# A nanobody on the helices of an Rx N-terminal domain

The target, an Rx N-terminal domain-containing protein from Solanoideae: MAYGAITCLMRTIHQSMELTGCDLQPFYEKLECLRAILEKPWKATDDVEALTSLEAEITELAYSAEDMIDLVSSKVFIAQNVEERSRSMWELLFVLEQALECIDSTMKQWMATSYRMKDLKVQTYLLPVYLNML

The starting binder, a nanobody (VHH): QVQLQESGGGLVQPGGSLTLSCAASGYTPQIHLMGWFRQAPGKENEGVAAISRFLKTTTYADSVKGRFTISRDNAKDTVYLRMNSLKPEDTAIYYCASYVKDDDNNAPGRYWGQGTQVTVSS

Residues are numbered sequentially along each chain, not by an antibody scheme. The site runs along a target helix carrying Trp90, Leu93, Phe94, Glu97 and Glu101, and extends to Pro26, Phe27 and Lys30 on another helical stretch. The nanobody meets it with its three binding loops, CDR1 to CDR3, and part of its framework.

Nothing here is measured: the complexes are predicted structures, and each outcome comes from scoring their interfaces. Every trial mutates the running best, initially the starting design, and is compared with it.

## CDR2 and the surroundings of Trp90

Trial 1 puts tryptophan in place of the binder's Ala50, aspartate in place of Leu55 and serine in place of Thr58. Ala50 rests on the target's Trp90, while Leu55 lies against Phe27 and Lys30 and hydrogen-bonds to Glu97 through the backbone. Thr58 has no consistent contact.

Computed binding goes down sharply, and the variant has no reliable placement. A bulky ring may crowd Trp90, and aspartate probably suits neither the greasy Phe27 nor the acidic Glu97.

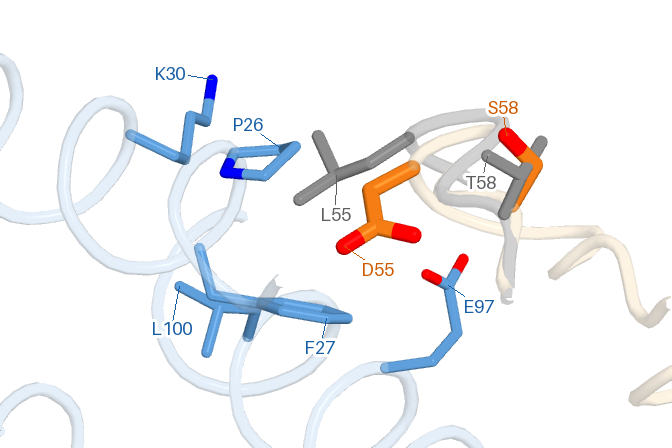
Aspartate at binder position 55 and serine at 58 near Phe27, Lys30 and Glu97, with old side chains gray, new ones orange and target residues blue. Dashes in these pictures mark polar contacts in a single prediction; the discussion ignores those that don't recur across predictions.

Trial 2 has asparagine in place of the binder's Gly35, histidine in place of Arg53 and methionine in place of Leu55. Gly35 only grazes the target's Trp90 and Arg53 only grazes Glu97, while Leu55 sits on Phe27 and Lys30.

The variant is far inferior by the score, with an uncertain binding position. Methionine keeps position 55 hydrophobic, so suspicion falls more on the other two mutations, though none is tested alone.

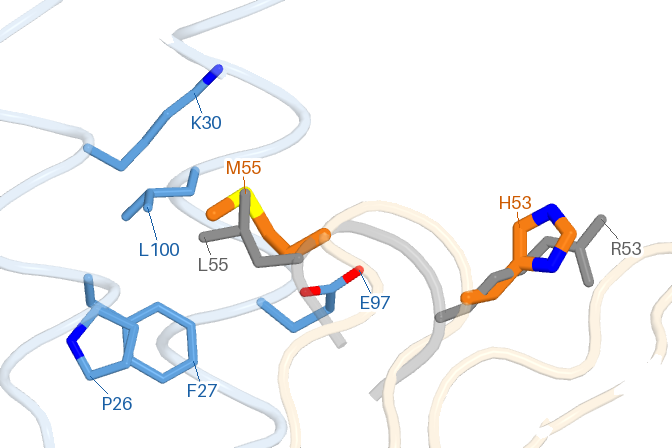
Methionine at binder position 55 and histidine at 53, with the target's Phe27, Lys30 and Glu97.

Trial 3 brings leucine in place of the binder's Phe54 and tyrosine in place of Lys101. Phe54 spreads across the target's Lys30, Glu97, Leu100, Glu101 and Asp104, with a backbone hydrogen bond to Glu97. Lys101 just brushes Phe94.

The predicted effect is strongly negative, and no convincing complex forms. Leucine may cover less surface than the flat ring, although the tyrosine could share the blame.

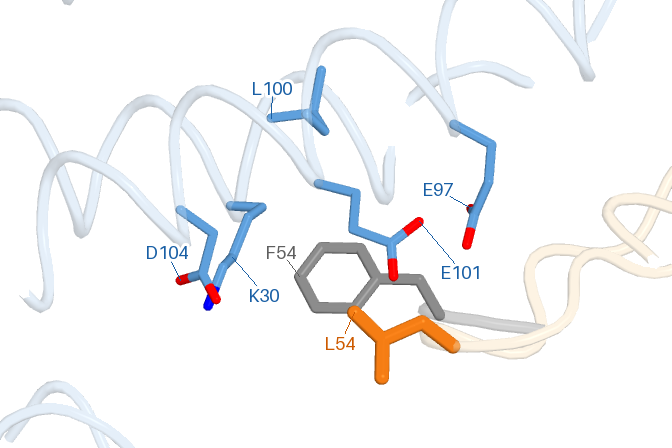
Leucine at binder position 54, with the target's Glu97, Leu100, Glu101 and Asp104.

In trial 4 the binder takes lysine in place of Ser52, isoleucine in place of Leu55 and methionine in place of Tyr99. Ser52 hydrogen-bonds to the target's Glu97, Leu55 touches Phe27 and Lys30, and Tyr99 leans on Trp90 and Phe94.

Computed binding goes down steeply, leaving the placement unresolved. Lysine complements glutamate in charge but may be too long for a serine's space. Methionine also gives up aromatic contact, so the cause is ambiguous.

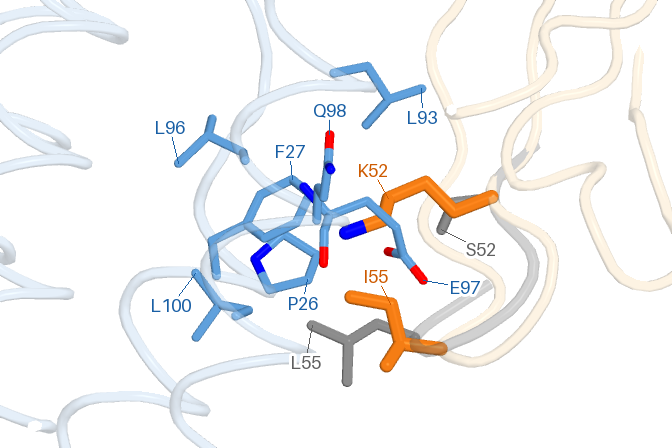
Isoleucine at binder position 55 and lysine at 52, near the target's Phe27, Leu93 and Glu97.

Trial 5 makes a single mutation, glutamine in place of the binder's Gly35, which lies at the edge of contact with the target's Trp90.

By the score it is far inferior, and the model cannot dock it with confidence. Since the asparagine variant also fares badly, glycine probably leaves room that Trp90 or the nanobody's own fold needs.

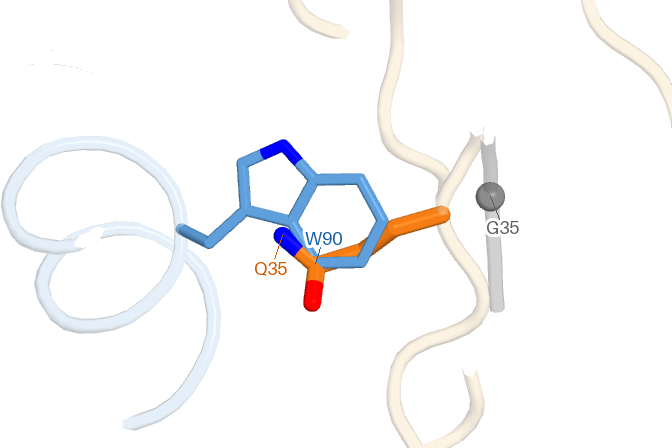
Glutamine at binder position 35 beside the target's Trp90.

## Facing Glu97 and Phe27

Trial 6 places aspartate in place of the binder's Ser52, the hydrogen-bond partner of the target's Glu97, and lysine in place of Leu55, which rests on Phe27 and Lys30.

The predicted effect is large and negative, with no dependable pose. Both mutations plausibly bring like charges together: aspartate beside Glu97, lysine beside Lys30.

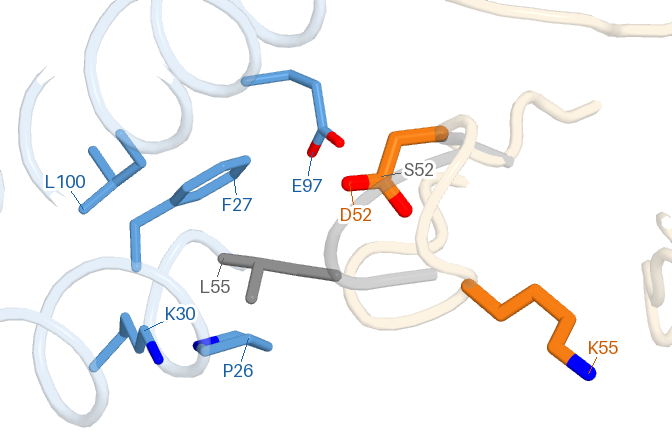
Lysine at binder position 55 and aspartate at 52, with the target's Phe27, Lys30 and Glu97.

Trial 7 uses alanine in place of the binder's Ser52 and valine in place of Thr57. Each removes a hydroxyl, one bonded to the target's Glu97, the other on a residue touching Pro26 and Phe27.

Computed binding goes down, and the placement is again doubtful. Losing the hydrogen bond is the likelier cost, since valine keeps threonine's shape and should suit nonpolar neighbors.

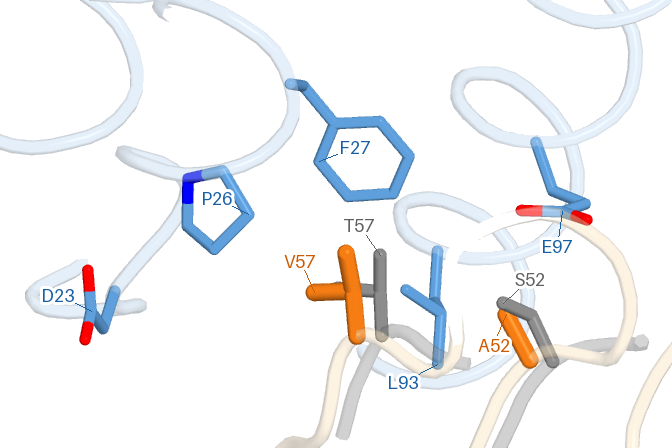
Valine at binder position 57 and alanine at 52, with the target's Pro26, Phe27 and Glu97.

Trial 8 combines valine in place of the binder's Leu33, isoleucine in place of Leu55 and valine in place of Thr57. Leu33 sits on the target's Trp90, Leu93 and Phe94, Leu55 on Phe27 and Lys30, and Thr57 on Pro26 and Phe27.

This design is far superior by the score and becomes the running best. Val33 keeps the same partners. Ile55 retains Phe27 and the backbone bond to Glu97, trading Lys30 for Pro26 and Leu100, while Val57 adds Leu93. Elsewhere, the binder's Glu44 is no longer close to the like-charged Glu83 and hydrogen-bonds to the backbone of Val82.

Compact, branched hydrophobic side chains seem to fit this surface, though no single mutation can claim the gain. The presence of Ile55 and Val57 here also suggests that their companion mutations caused the losses in trials 4 and 7.

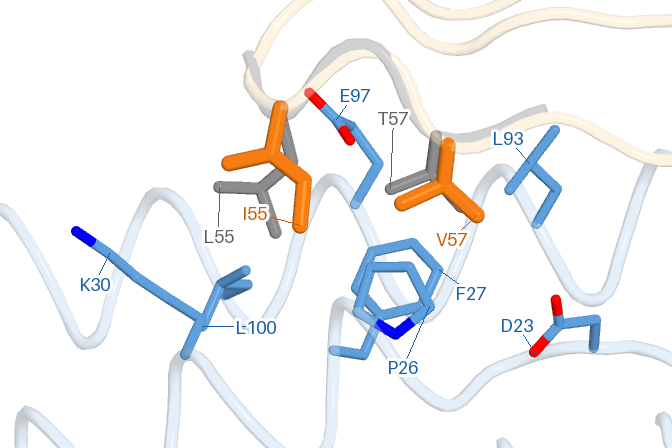
Isoleucine at binder position 55 and valine at 57, with the target's Pro26, Phe27, Leu93 and Leu100.

## CDR1 and the tip of CDR2

Trial 9 introduces phenylalanine in place of the binder's Val33, leucine in place of Met34 and tryptophan in place of Phe54. Val33 nestles among the target's Trp90, Leu93 and Phe94, and Met34 hardly reaches Trp90. Phe54 covers Glu97, Leu100, Glu101 and Asp104.

Computed binding goes down a long way, and no trustworthy complex emerges. Enlarging two closely packed residues may overfill the interface.

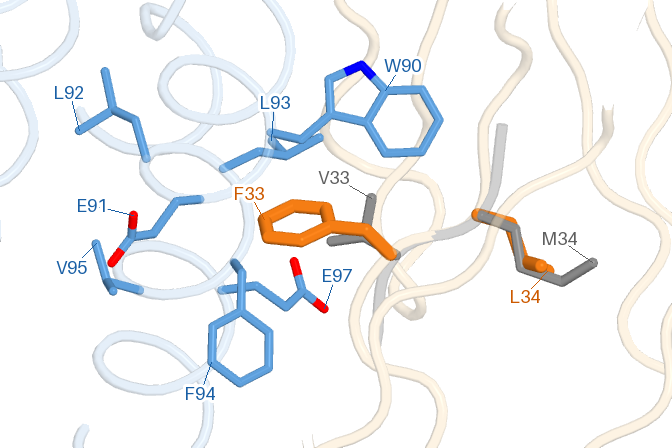
Phenylalanine at binder position 33 and leucine at 34, with the target's Trp90, Leu93 and Phe94.

Trial 10 tests only asparagine in place of the binder's Phe54, the ring lying over the target's Leu100 and its acidic neighbors.

The predicted effect is strongly negative, and the pose becomes uncertain. This loss belongs to position 54 alone: a small polar amide apparently cannot replace the ring's broad contact.

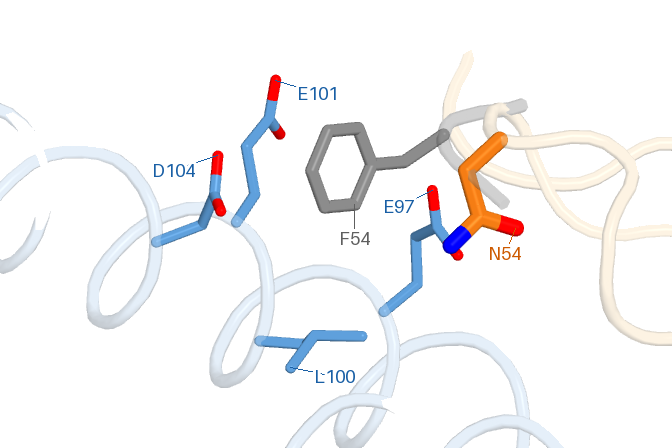
Asparagine at binder position 54, with the target's Glu97, Leu100, Glu101 and Asp104.

Trial 11 puts valine in place of the binder's Ile31, which has no lasting target contact, and arginine in place of Lys101, which now rests on the target's Phe94.

Computed binding goes up, and both mutations join the running best. Val31 meets Phe94, Glu97, Gln98 and Glu101, while Arg101 stays on Phe94. The smaller valine may let CDR1 settle against the helix, but its share cannot be separated from the arginine's. The binder's Arg110 also now lies near the target's Arg87, a pairing of like charges.

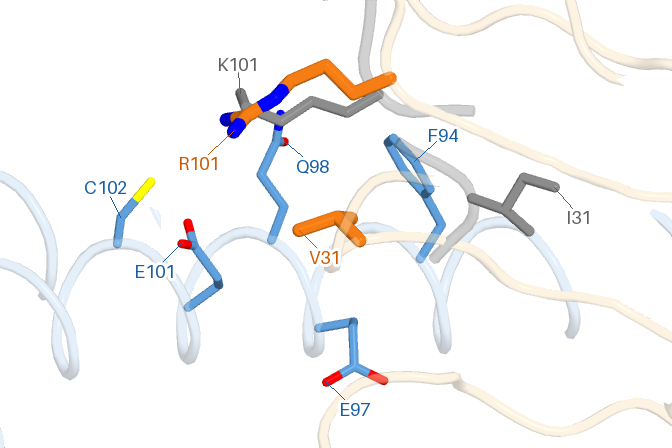
Valine at binder position 31 and arginine at 101, with the target's Phe94, Glu97, Gln98 and Glu101.

Trial 12 has glycine in place of the binder's Phe54 and aspartate in place of Thr59. Phe54 spans the target's helix from Glu97 to Asp104, whereas Thr59 only skims Met89 and Leu93.

The result is far inferior by the score. Gly54 keeps the backbone bond to Glu97 but none of the ring's packing, and Val31 loses Phe94, Glu97 and Gln98. Asp59 gains a salt bridge to Arg85 and touches Cys22 and Met89, which apparently does not make up for the missing ring.

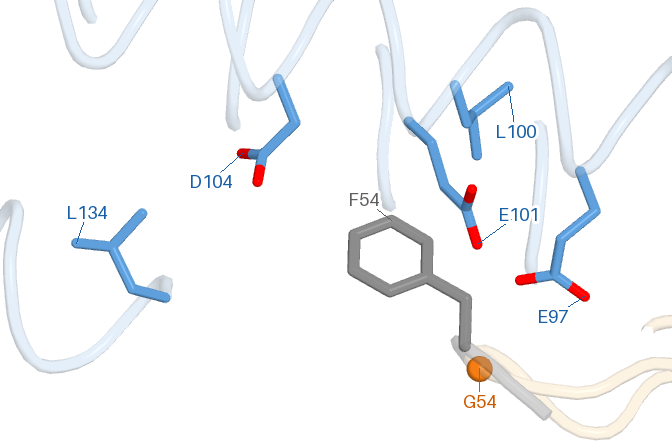
Glycine at binder position 54, with the target's Glu97, Leu100, Glu101 and Asp104.

## From Phe27 across to Arg87

Trial 13 brings leucine in place of the binder's Ile51, in marginal contact with the target's Leu93, and alanine in place of Val57, which touches Pro26, Phe27 and Leu93.

The predicted effect is negative. Leu51 makes no regular contact, and Ala57 keeps Pro26 and Phe27 but falls short of Leu93. Thinner coverage of that leucine may explain the loss, despite added contacts from the binder's Arg53 to Glu97 and Ile55 to Lys30.

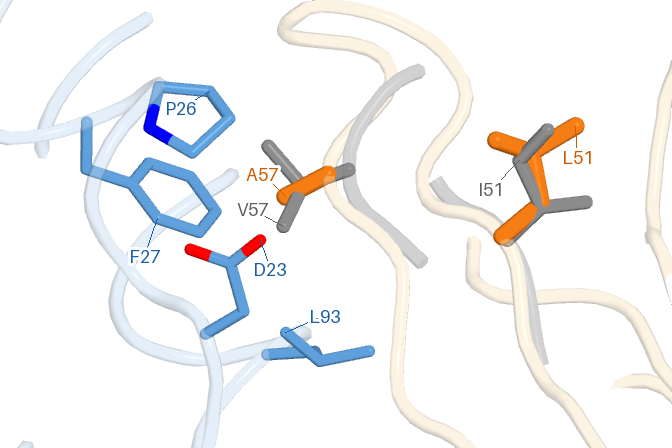
Alanine at binder position 57 and leucine at 51, with the target's Pro26, Phe27 and Leu93.

Trial 14 pairs isoleucine in place of the binder's Val33 with lysine in place of Ile55. Val33 contacts the target's Trp90, Leu93 and Phe94, and Ile55 contacts Pro26, Phe27 and Leu100.

Computed binding goes down heavily, with no credible docking. Position 33 accommodates the similarly sized leucine in the starting design, so a charge in the hydrophobic patch at 55 is the stronger suspect.

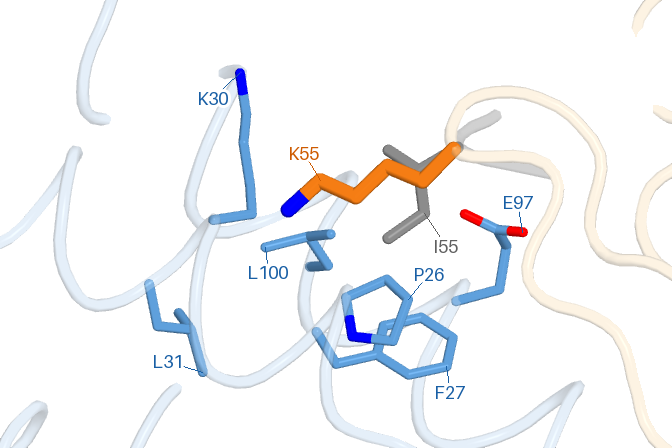
Lysine at binder position 55, with the target's Pro26, Phe27, Lys30 and Leu100.

Trial 15 is a lone mutation in CDR3, tyrosine in place of the binder's Arg110, whose positive charge sits near the target's Arg87.

The variant is superior by the score and takes over as the running best. Tyr110 lies against Arg87 and Trp90 and hydrogen-bonds to the Arg87 backbone, though the binder's Arg101 slips off Phe94. The gain likely comes from exchanging repulsion for a ring that can both pack and bond.

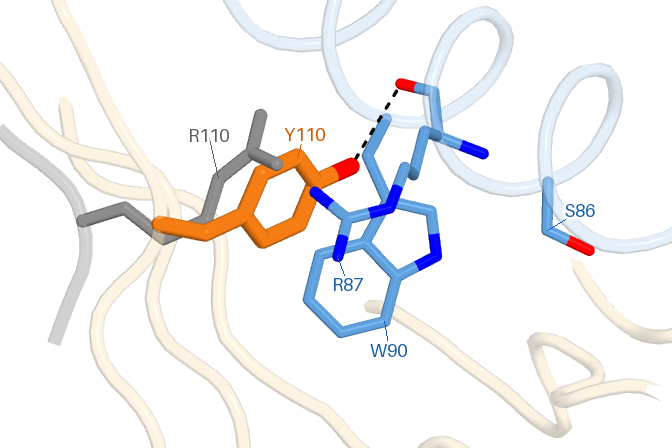
Tyrosine at binder position 110, with the target's Ser86, Arg87 and Trp90.

Trial 16 sets alanine in place of the binder's Ser52 and arginine in place of Phe54. Ser52 hydrogen-bonds to the target's Glu97, and Phe54 lies over Glu97, Leu100, Glu101 and Asp104.

The predicted effect is large and negative. Ala52 still touches Glu97 but loses the hydrogen bond. Arg54 keeps only Glu97, including the backbone bond, and forms no salt bridge despite the nearby acids. This patch seems to reward shape more than opposite charge, although both mutations may contribute.

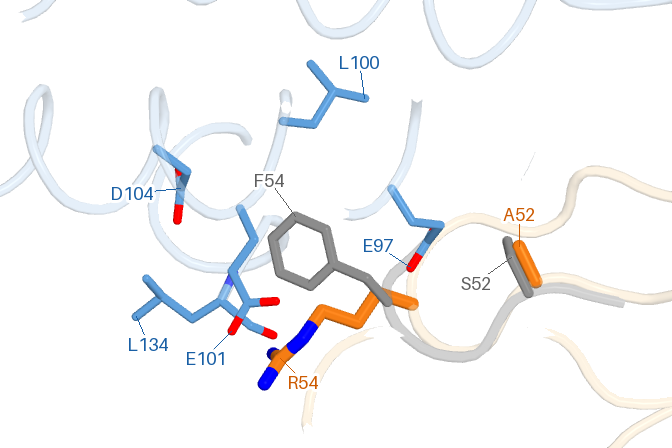
Arginine at binder position 54 and alanine at 52, with the target's Glu97, Leu100, Glu101 and Asp104.

## The whole interface

The overall best comes from trial 15 and carries Val31, Val33, Ile55, Val57, Arg101 and Tyr110. It is far superior to the start by the score, and its interface is confidently predicted.

Its sequence: QVQLQESGGGLVQPGGSLTLSCAASGYTPQVHVMGWFRQAPGKENEGVAAISRFIKVTTYADSVKGRFTISRDNAKDTVYLRMNSLKPEDTAIYYCASYVRDDDNNAPGYYWGQGTQVTVSS

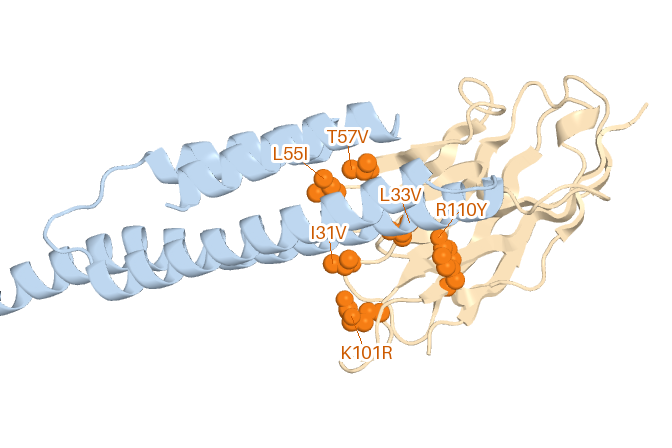
The final complex, with the target pale blue, the binder pale orange and the side chains that differ from the start as orange spheres.

The predictions favor a close hydrophobic fit on the target's Trp90, Leu93 and Phe94. The binder supplies it with Val31 and Val33, small residues at 35 and 50, and Phe37 and Tyr99 alongside. Branched nonpolar residues at binder positions 55 and 57 suit the target's Pro26 and Phe27.

Around the target's Glu97, the models prefer the hydroxyl of the binder's Ser52, backbone bonds from 54 and 55, and phenylalanine at 54. Every variant that replaces Ser52 or Phe54 scores lower. In CDR3, Arg101 hydrogen-bonds to the target's Gln98 in the final model, and tyrosine at 110 suits Arg87 and Trp90.

The predictions argue against a side chain at binder position 35, large rings at 33 or 50, charges at 52 or 55, and arginine facing the target's Arg87. Of these, only the advice on 35 and 110 rests on single mutations.